Scientist: The target is bacterial large ribosomal subunit protein uL23: MESRKIILKPVVTEASMADMDDKRYTFDVDTRATKTQVKKAIEEIFDVKVVKVNILNVRGKLKRMGRYAGYTKKRRKAIVTLSSDSKEIKLFEE

The starting antibody Fv is: VH: QVELVQSGAEVKKPGESLKISCKGSGYDFTEYYIGWVRQAPGKGLEWMGEIEPYEGSAEYSPSFQGQVTISADKSISTAYLQWSSLKASDTAMYYCARLNLDRNSADYWGQGTLVTVSS VL: DIALTQPASVSGSPGQSITISCTGTSSDIGGYNDVSWYQQHPGKAPKLMIYEVSNRPSGVSNRFSGSKSGNTASLTISGLQAEDEADYYCSSLGSTIILTVFGGGTKLTVL

A model of the two together, with the target as the first chain:
């Protein structure tokens, strides 16, 4: 399983940015991804040590765009906690 | 040993504010939505809305939009249901429930909080 | 959005089987693939009995079974017992507003 097929993109919100101080990082992941797959993928991509993965499924939201009404796509988020002695993940440094 | 423990019964007058709570334990609080359900005396269950507890993003059923606020504090594994100005028609039992999105089911429920609003 | 219609009441004798229906407004929505059933005794919180039409959570008796045909989901209780006397609610996910919708509830009386 390719790590880039499991880890889709970083999620940057007020909540996730605050958590980076505690070495917690949030990613959109493949909708079938397991905690174990996410852990291995993040360790491989970023060369870090993961101690915990929390998974949250996110329901689609109603959106109205002119004459259309539809739902945003279902998403799967992973909140990844690094060990205290791990290096940080740099999401937006170039 | 998943448990949802709600705050105690409330007796209020119309126009007063109220915030009731639902504390989750025995699971990773940020992994499940919390829903709020109203049951007026002698009536059926009504889904009021739900909250995604990591971001704090709430969605409301149409009849409750603008009537209540649903919030969460993930640092203490607690969700809240709040009124700025209670009405007598808010008299009901209020449940919180843990929503399993993979199954679209409320698999664990709080014990309920009875809110009585009378003049 | 969808509405879920249940009979107001059903009754049965101990040992019989009974069925509670839950009829939706449209089969073109995913709502009937995500049907759940809840049991509620007086003064108590609801309890999940069936999810995804026919699946039982751990700890729920196999006397409870769920099925679906067309726009109607059914909860069947076999070997009816006095303890089964309760209110039963079906639920499904709305199609336009993707939130839980409950049926009106069915009072089961065990005679």
């Amino acid at each position: 399983m390719e790590s880039r097929k499991i880890i889709l993109k970083p999620v940057v919100t007020e909540a996730s940015m605050a958590d980076m101080d505690d070495k917690r990082y949030t990613f959109d992941v493949d909708t079938r991804a397991t905690k174990t797959q996410v852990k291995k993928a993040i360790e491989e991509i970023f060369d870090v040590k993961v101690v915990k993965v929390n998974i949250l499924n996110v329901r689609g939201k109603l959106k109205r765009m002119g004459r259309y009404a539809g739902y945003t796509k279902k998403r799967r988020k992973a909140i990844v906690t690094l060990s205290s002695d791990s290096k940080e993940i740099k999401l937006f440094e170039e | 040993q998943v448990e949802l423990v709600q705050s105690g019964a409330e007796v209020k007058k119309p126009g007063e504010s109220l915030k009731i709570s639902c504390k989750g334990s025995g699971y990773d609080f940020t992994e499940y939505y919390i829903g709020w359900v109203r049951q007026a005396p002698g009536k059926g269950l009504e889904w009021m809305g739900e909250i995604e507890p990591y971001e704090g993003s709430a969605e409301y059923s149409p009849s409750f939009q603008g009537q209540v606020t649903i919030s969460a504090d993930k640092s203490i594994s607690t969700a809240y249901l709040q009124w700025s100005s209670l009405k007598a028609s808010d008299t009901a039992m209020y449940y919180c429930a843990r929503l399993n999105l993979d199954r679209n089911s409320a698999d664990y429920w709080g014990q309920g909080t009875l809110v009585t609003v009378s003049s | 959005d969808i509405a879920l219609t249940q009979p107001a009441s059903v009754s049965g004798s101990p040992g019989q089987s009974i069925t509670i229906s839950c009829t939706g407004t449209s089969s073109d929505i995913g709502g009937y693939n995500d049907v759940s059933w809840y049991q509620q005794h007086p003064g108590k919180a609801p309890k999940l009995m069936i999810y995804e039409v026919s699946n039982r959570p751990s700890g729920v008796s196999n006397r409870f079974s769920g099925s679906k045909s067309g726009n109607t989901a059914s909860l069947t209780i076999s070997g009816l017992q006095a303890e089964d006397e309760a209110d039963y609610y079906c639920s499904s996910l709305g199609s336009t507003i993707i939130l839980t919708v409950f049926g009106g509830g069915t009072k089961l009386t065990v005679l």

Where do they meet?

Colleague: The heavy chain, HC, covers the target from Asn54 to Arg59 and reaches nearby lysines, while the light chain, LC, meets target Tyr71. Numbering is sequential along each chain. All structures and binding outcomes here are computed, not measured.

Scientist: HC Tyr33 lies against target Leu56, Val58 and Arg59, hydrogen-bonding to Arg59's backbone; HC Ser57 hydrogen-bonds to target Lys61. Does changing tyrosine 33 to phenylalanine and serine 57 to alanine leave binding intact?

Colleague: No, predicted binding suffers, and no reliable pose emerges. Either lost hydroxyl could be responsible.

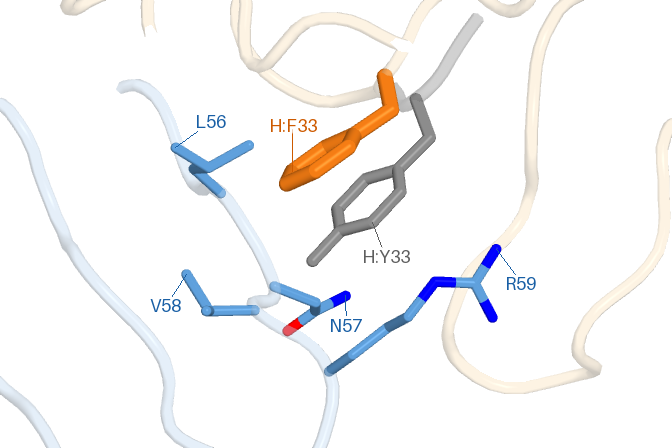
HC tyrosine 33 to phenylalanine, old side chain gray and new orange, with target Leu56 through Arg59 in blue. The close-ups each come from a single predicted structure, whose polar contacts are dashed; a bond that most other predictions lack is treated as absent in the text.

Scientist: HC Glu55 contacts target Thr13 and Lys77; LC Ile98 contacts target Tyr71. Is glutamate 55 to proline with isoleucine 98 to arginine an upgrade?

Colleague: No, it's a large predicted downgrade, with no dependable pose. Proline may distort the loop, or arginine may repel this basic surface.

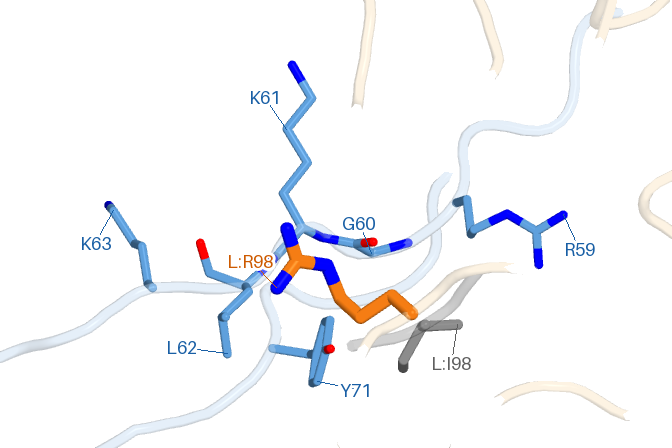
LC isoleucine 98 to arginine, overlaid on the earlier pose near target Arg59 and Tyr71.

Scientist: HC Glu31 salt-bridges target Lys35 and hydrogen-bonds to Asn54 and Ile55; LC Ser95 grazes target Tyr71. Is binding preserved, improved or reduced following glutamate 31 to histidine and serine 95 to phenylalanine?

Colleague: Sharply reduced in the prediction, leaving the placement uncertain. Losing the acid is a plausible cause, though phenylalanine may contribute.

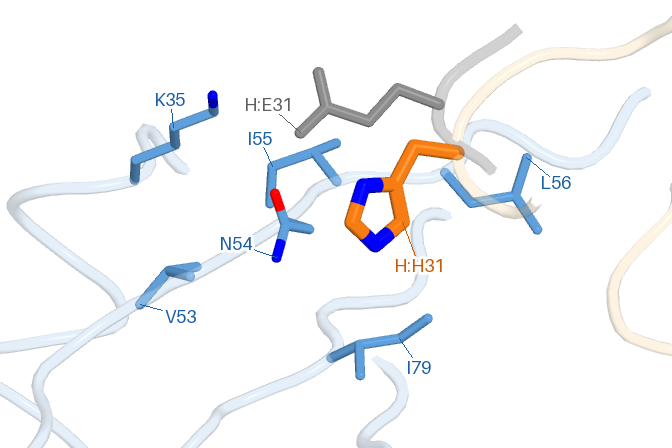
HC glutamate 31 to histidine, with target Lys35, Asn54 and Ile55.

Scientist: Evaluate HC tyrosine 33 to aspartate, beside target Arg59, with LC serine 95 to glycine, beside target Tyr71.

Colleague: Predicted affinity falls steeply, without a convincing pose. Lost ring packing or a looser loop could explain it.

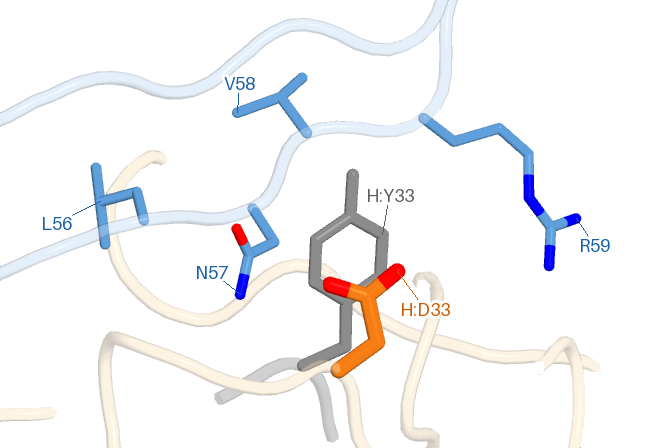
HC tyrosine 33 to aspartate, with target Leu56 through Arg59.

Scientist: HC Tyr54 touches target Ala15 and Ile79 and hydrogen-bonds to Asp19 and Thr26. Does tyrosine 54 to valine, with HC tyrosine 33 to aspartate, leave binding intact?

Colleague: No, modelled binding is badly impaired and the pose unresolved. Removing both rings probably strips away much packing.

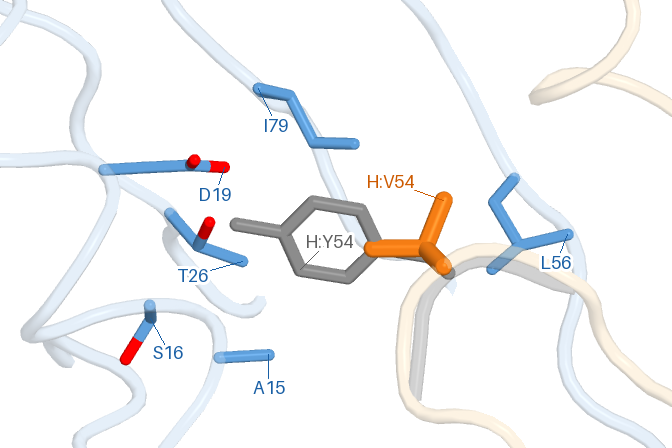
HC tyrosine 54 to valine, overlaid on the earlier pose near target Asp19, Thr26 and Ile79.

Scientist: LC Ser95 grazes target Tyr71, and LC Thr96's backbone hydrogen-bonds to it. Is serine 95 to arginine with threonine 96 to valine an upgrade?

Colleague: No, it's a predicted sideways move. Both contacts persist, presumably because neither depends much on the side chain.

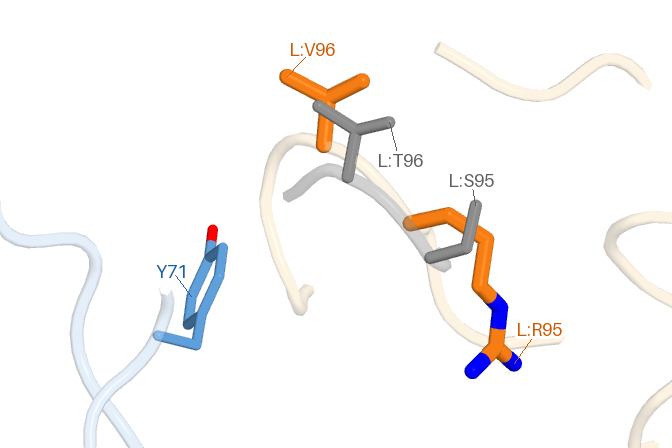
LC serine 95 to arginine and threonine 96 to valine, with target Tyr71.

Scientist: How does binding fare following HC tyrosine 33 to aspartate alone, removing the ring against target Leu56, Val58 and Arg59?

Colleague: It's predicted to be greatly reduced, with no trustworthy pose. This substitution suffices for the damage, probably because aspartate lacks tyrosine's surface and reach.

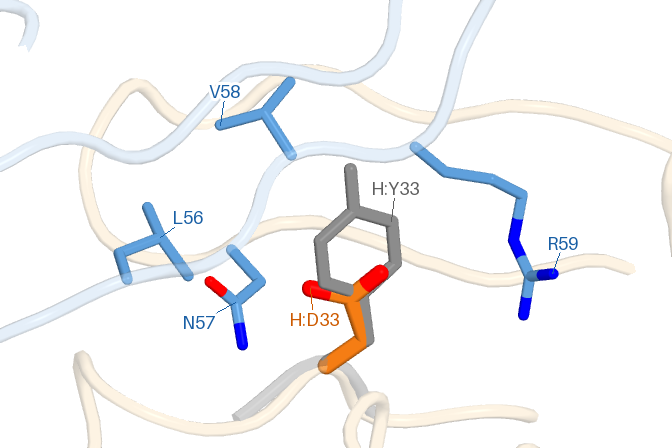
HC tyrosine 33 to aspartate, overlaid on the earlier pose near target Leu56 through Arg59.

Scientist: Evaluate LC serine 54 to arginine with LC isoleucine 98 to glutamine. The serine has no lasting contact; the isoleucine meets target Tyr71.

Colleague: There's no discernible effect on computed affinity. Glutamine rests against target Arg59 and Tyr71, and its backbone hydrogen bond moves from Tyr71 to Arg59, apparently an even trade.

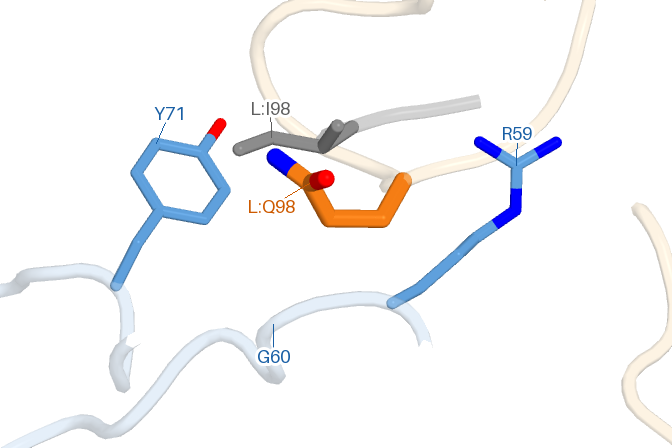
LC isoleucine 98 to glutamine, with target Arg59 and Tyr71.

Scientist: Does HC serine 57 to tyrosine, replacing target Lys61's hydrogen-bond partner, leave binding intact?

Colleague: No, it impairs predicted binding. Tyrosine finds no stable contact, and LC Ile98 loses its backbone bond to target Tyr71, suggesting the ring disturbs the fit.

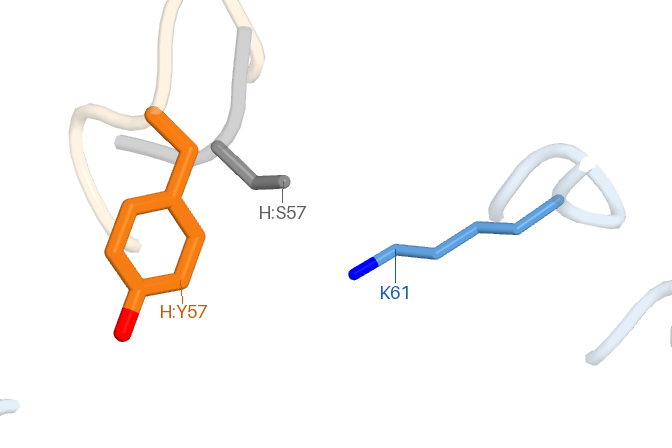
HC serine 57 to tyrosine, with target Lys61.

Scientist: HC Arg103 has no persistent contact; LC Ile98 leans on target Tyr71. Is arginine 103 to tyrosine with isoleucine 98 to proline an upgrade over the incumbent, still our starting design?

Colleague: Yes, it's a predicted upgrade and becomes the incumbent. Proline nestles against target Leu62, Ala69 and Tyr71, while HC Tyr103 remains unengaged. The pose shifts: HC Glu31 trades target Lys35 for Arg76 and gains a backbone bond to Asn57, while HC Asp28 releases target Lys52 and Asn54. Proline's packing or the removed positive charge may help.

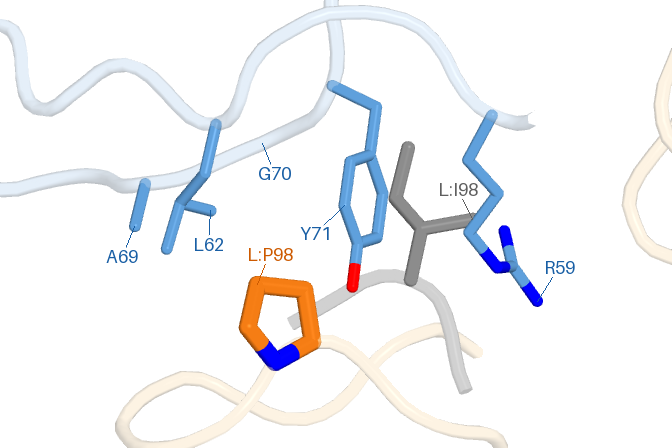
LC isoleucine 98 to proline, with target Leu62, Ala69 and Tyr71.

Scientist: HC Leu101 sits against target Asn57, Val58, Arg59 and Lys74. Is binding preserved, improved or reduced following leucine 101 to serine?

Colleague: Greatly reduced, by prediction, and the mutant has no settled pose. Serine is probably too small and polar to fill that space.

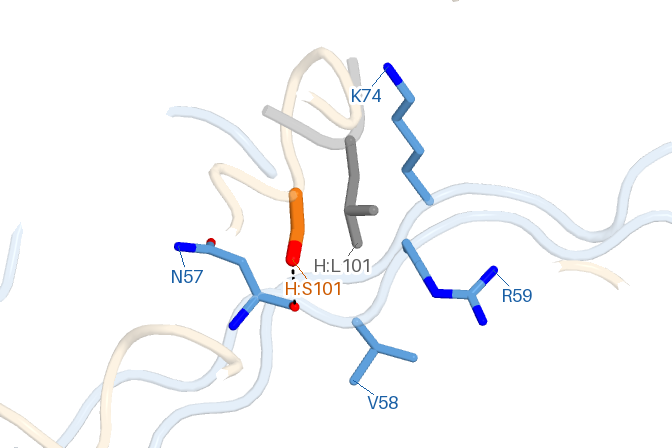
HC leucine 101 to serine, with target Asn57, Val58, Arg59 and Lys74.

Scientist: Evaluate HC serine 57 to lysine. In the incumbent, that serine no longer has a regular partner.

Colleague: Predicted affinity increases, making this mutant the incumbent. Lysine has no regular partner either, so its contacts don't explain the gain. Elsewhere, HC Glu52 meets target Leu56 and LC Leu93 and Gly94 engage target Tyr71, while LC contacts with target Arg64 and Leu62 are lost.

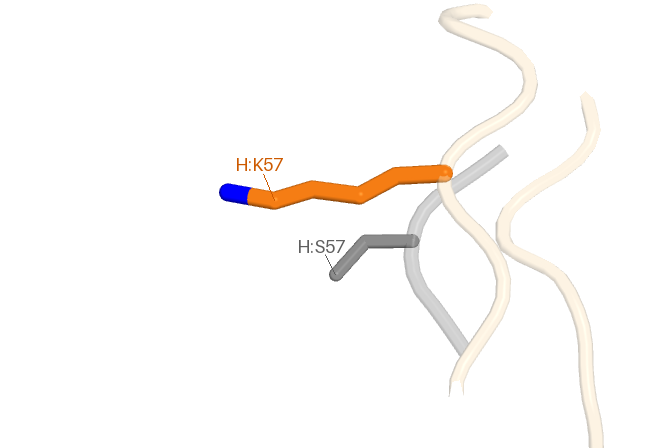
HC serine 57 to lysine, with no target residue close enough to draw.

Scientist: HC Leu99 skims target Arg59; LC Ser95 brushes target Leu62, Arg64 and Tyr71. Does leucine 99 to tyrosine with serine 95 to lysine leave binding intact?

Colleague: Yes, and modelled binding improves, so both join the incumbent. Tyrosine lies against target Arg59, and lysine's backbone hydrogen-bonds to target Arg64. Either gain may outweigh losing HC Tyr33's contact with target Val58 and HC Asn104's bond to target Arg59.

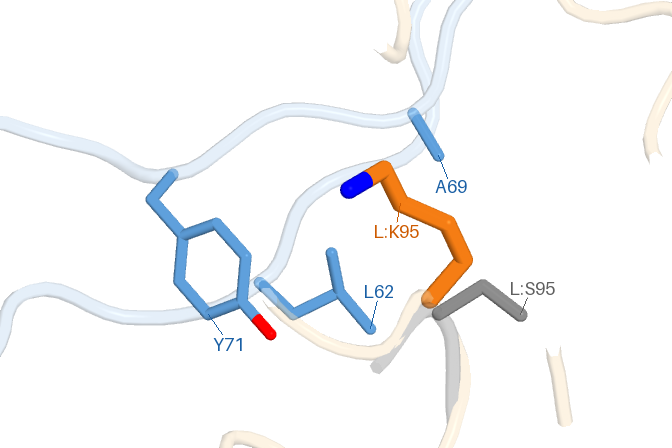
LC serine 95 to lysine, with target Leu62, Ala69 and Tyr71.

Scientist: HC Tyr54 now covers target Asn54, Leu56 and Ile79; HC Leu101 still meets target Asn57 through Arg59 and Lys74. Is tyrosine 54 to glycine with leucine 101 to serine an upgrade?

Colleague: No, it's a severe predicted downgrade, lacking a credible pose. The serine is already damaging alone, so glycine's share is unclear.

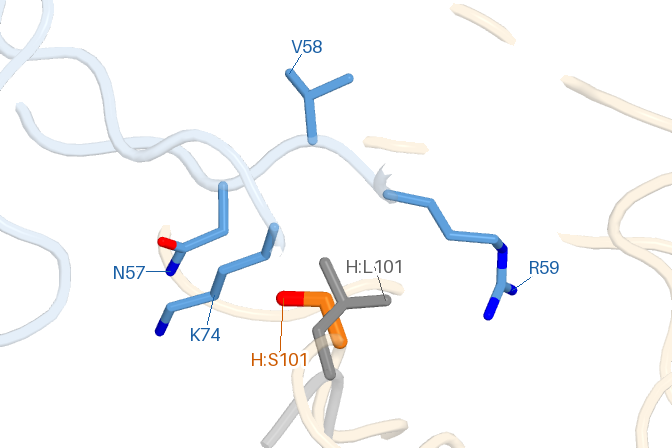
HC leucine 101 to serine, overlaid on the earlier pose near target Val58, Arg59 and Lys74.

Scientist: HC Thr30 hydrogen-bonds to target Ile55's backbone. Is binding preserved, improved or reduced following threonine 30 to tryptophan?

Colleague: Heavily reduced in the model. Tryptophan reaches target Arg24, Asn54 and Ile79, but the pose shifts, and HC Glu31 leaves target Asn57 and Arg76 for Lys35. The bulky ring probably forces a poorer alignment.

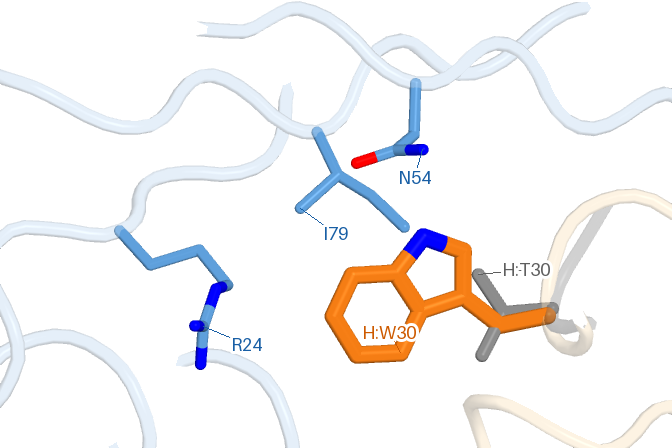
HC threonine 30 to tryptophan, with the old binder overlaid on the new pose near target Arg24, Asn54 and Ile79.

Scientist: Evaluate HC glutamate 55 to tyrosine, where glutamate now touches target Leu56.

Colleague: Expected affinity is essentially unchanged, so the incumbent stays. Tyrosine touches target Ala15 and Leu56, but HC Glu52 loses Leu56, perhaps cancelling the gain.

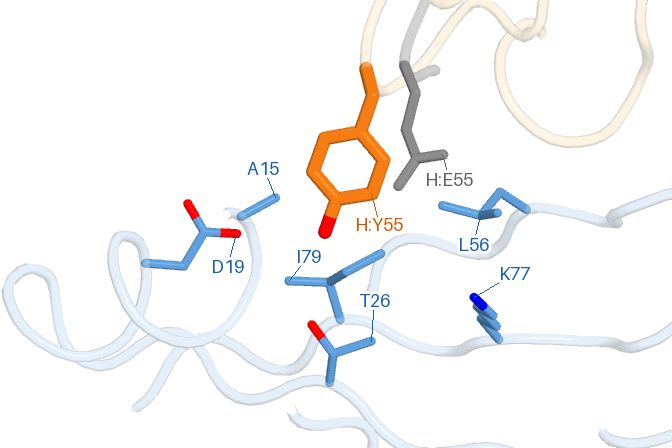
HC glutamate 55 to tyrosine, with target Ala15 and Leu56.

Scientist: HC Tyr54 covers target Asn54, Leu56 and Ile79; HC Asn104 just reaches target Arg59. Does tyrosine 54 to tryptophan with asparagine 104 to glutamate leave binding intact?

Colleague: No, it impairs predicted binding. Tryptophan keeps the same partners and glutamate salt-bridges target Arg59, but HC Tyr99 loses that arginine and HC Glu55 loses target Leu56. The bridge may displace more useful packing, though neither substitution is isolated.

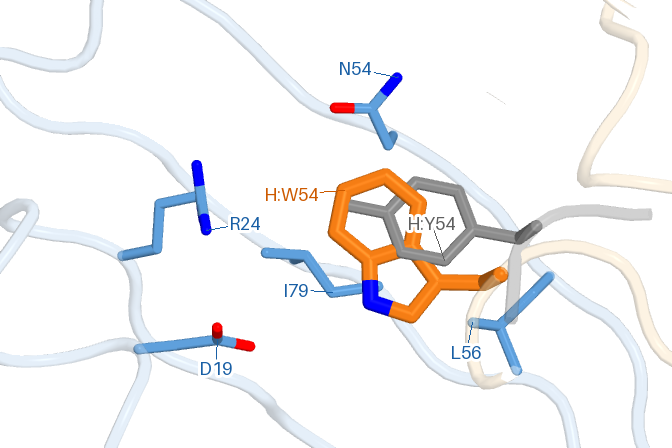
HC tyrosine 54 to tryptophan, with target Asn54, Leu56 and Ile79.

Scientist: Which design comes out best overall?

Colleague: The incumbent, carrying HC Lys57, Tyr99 and Tyr103 with LC Lys95 and Pro98: VH: QVELVQSGAEVKKPGESLKISCKGSGYDFTEYYIGWVRQAPGKGLEWMGEIEPYEGKAEYSPSFQGQVTISADKSISTAYLQWSSLKASDTAMYYCARYNLDYNSADYWGQGTLVTVSS VL: DIALTQPASVSGSPGQSITISCTGTSSDIGGYNDVSWYQQHPGKAPKLMIYEVSNRPSGVSNRFSGSKSGNTASLTISGLQAEDEADYYCSSLGKTIPLTVFGGGTKLTVL

Its predicted binding is far better than the starting design's, and its interface is modelled with confidence.

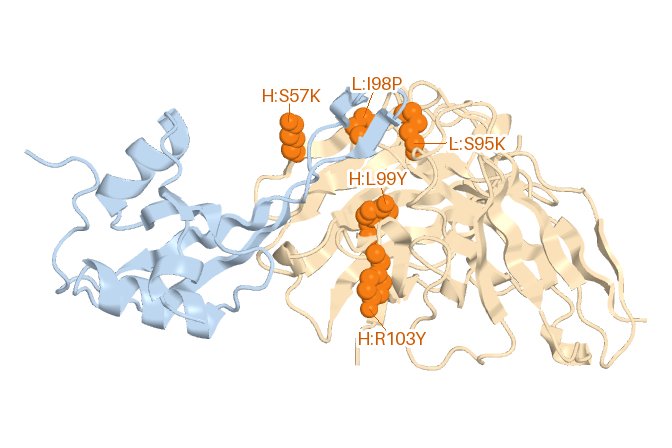
The final complex, target pale blue and binder pale orange, with side chains that differ from the start as orange spheres.

Scientist: What does this target want from a binder?

Colleague: The predictions favor aromatic and hydrophobic packing along target Asn54 through Arg59, supplied by HC Tyr33, Leu101 and probably Tyr54 and Tyr99. Around them, HC Asp28, Glu31, Glu50 and Asp102 pair with target Lys35, Arg76, Arg59 and Lys74 respectively, although none of these acids is tested alone. LC Leu93 and Pro98 rest against target Tyr71, while their loop's backbone supplies hydrogen bonds.

They also favor threonine over a bulky ring at HC 30, and lysine at HC 57 for reasons that remain unclear. They argue against small polar replacements for HC Tyr33 or Leu101, and against assuming that an added ring or salt bridge helps when it costs existing contacts.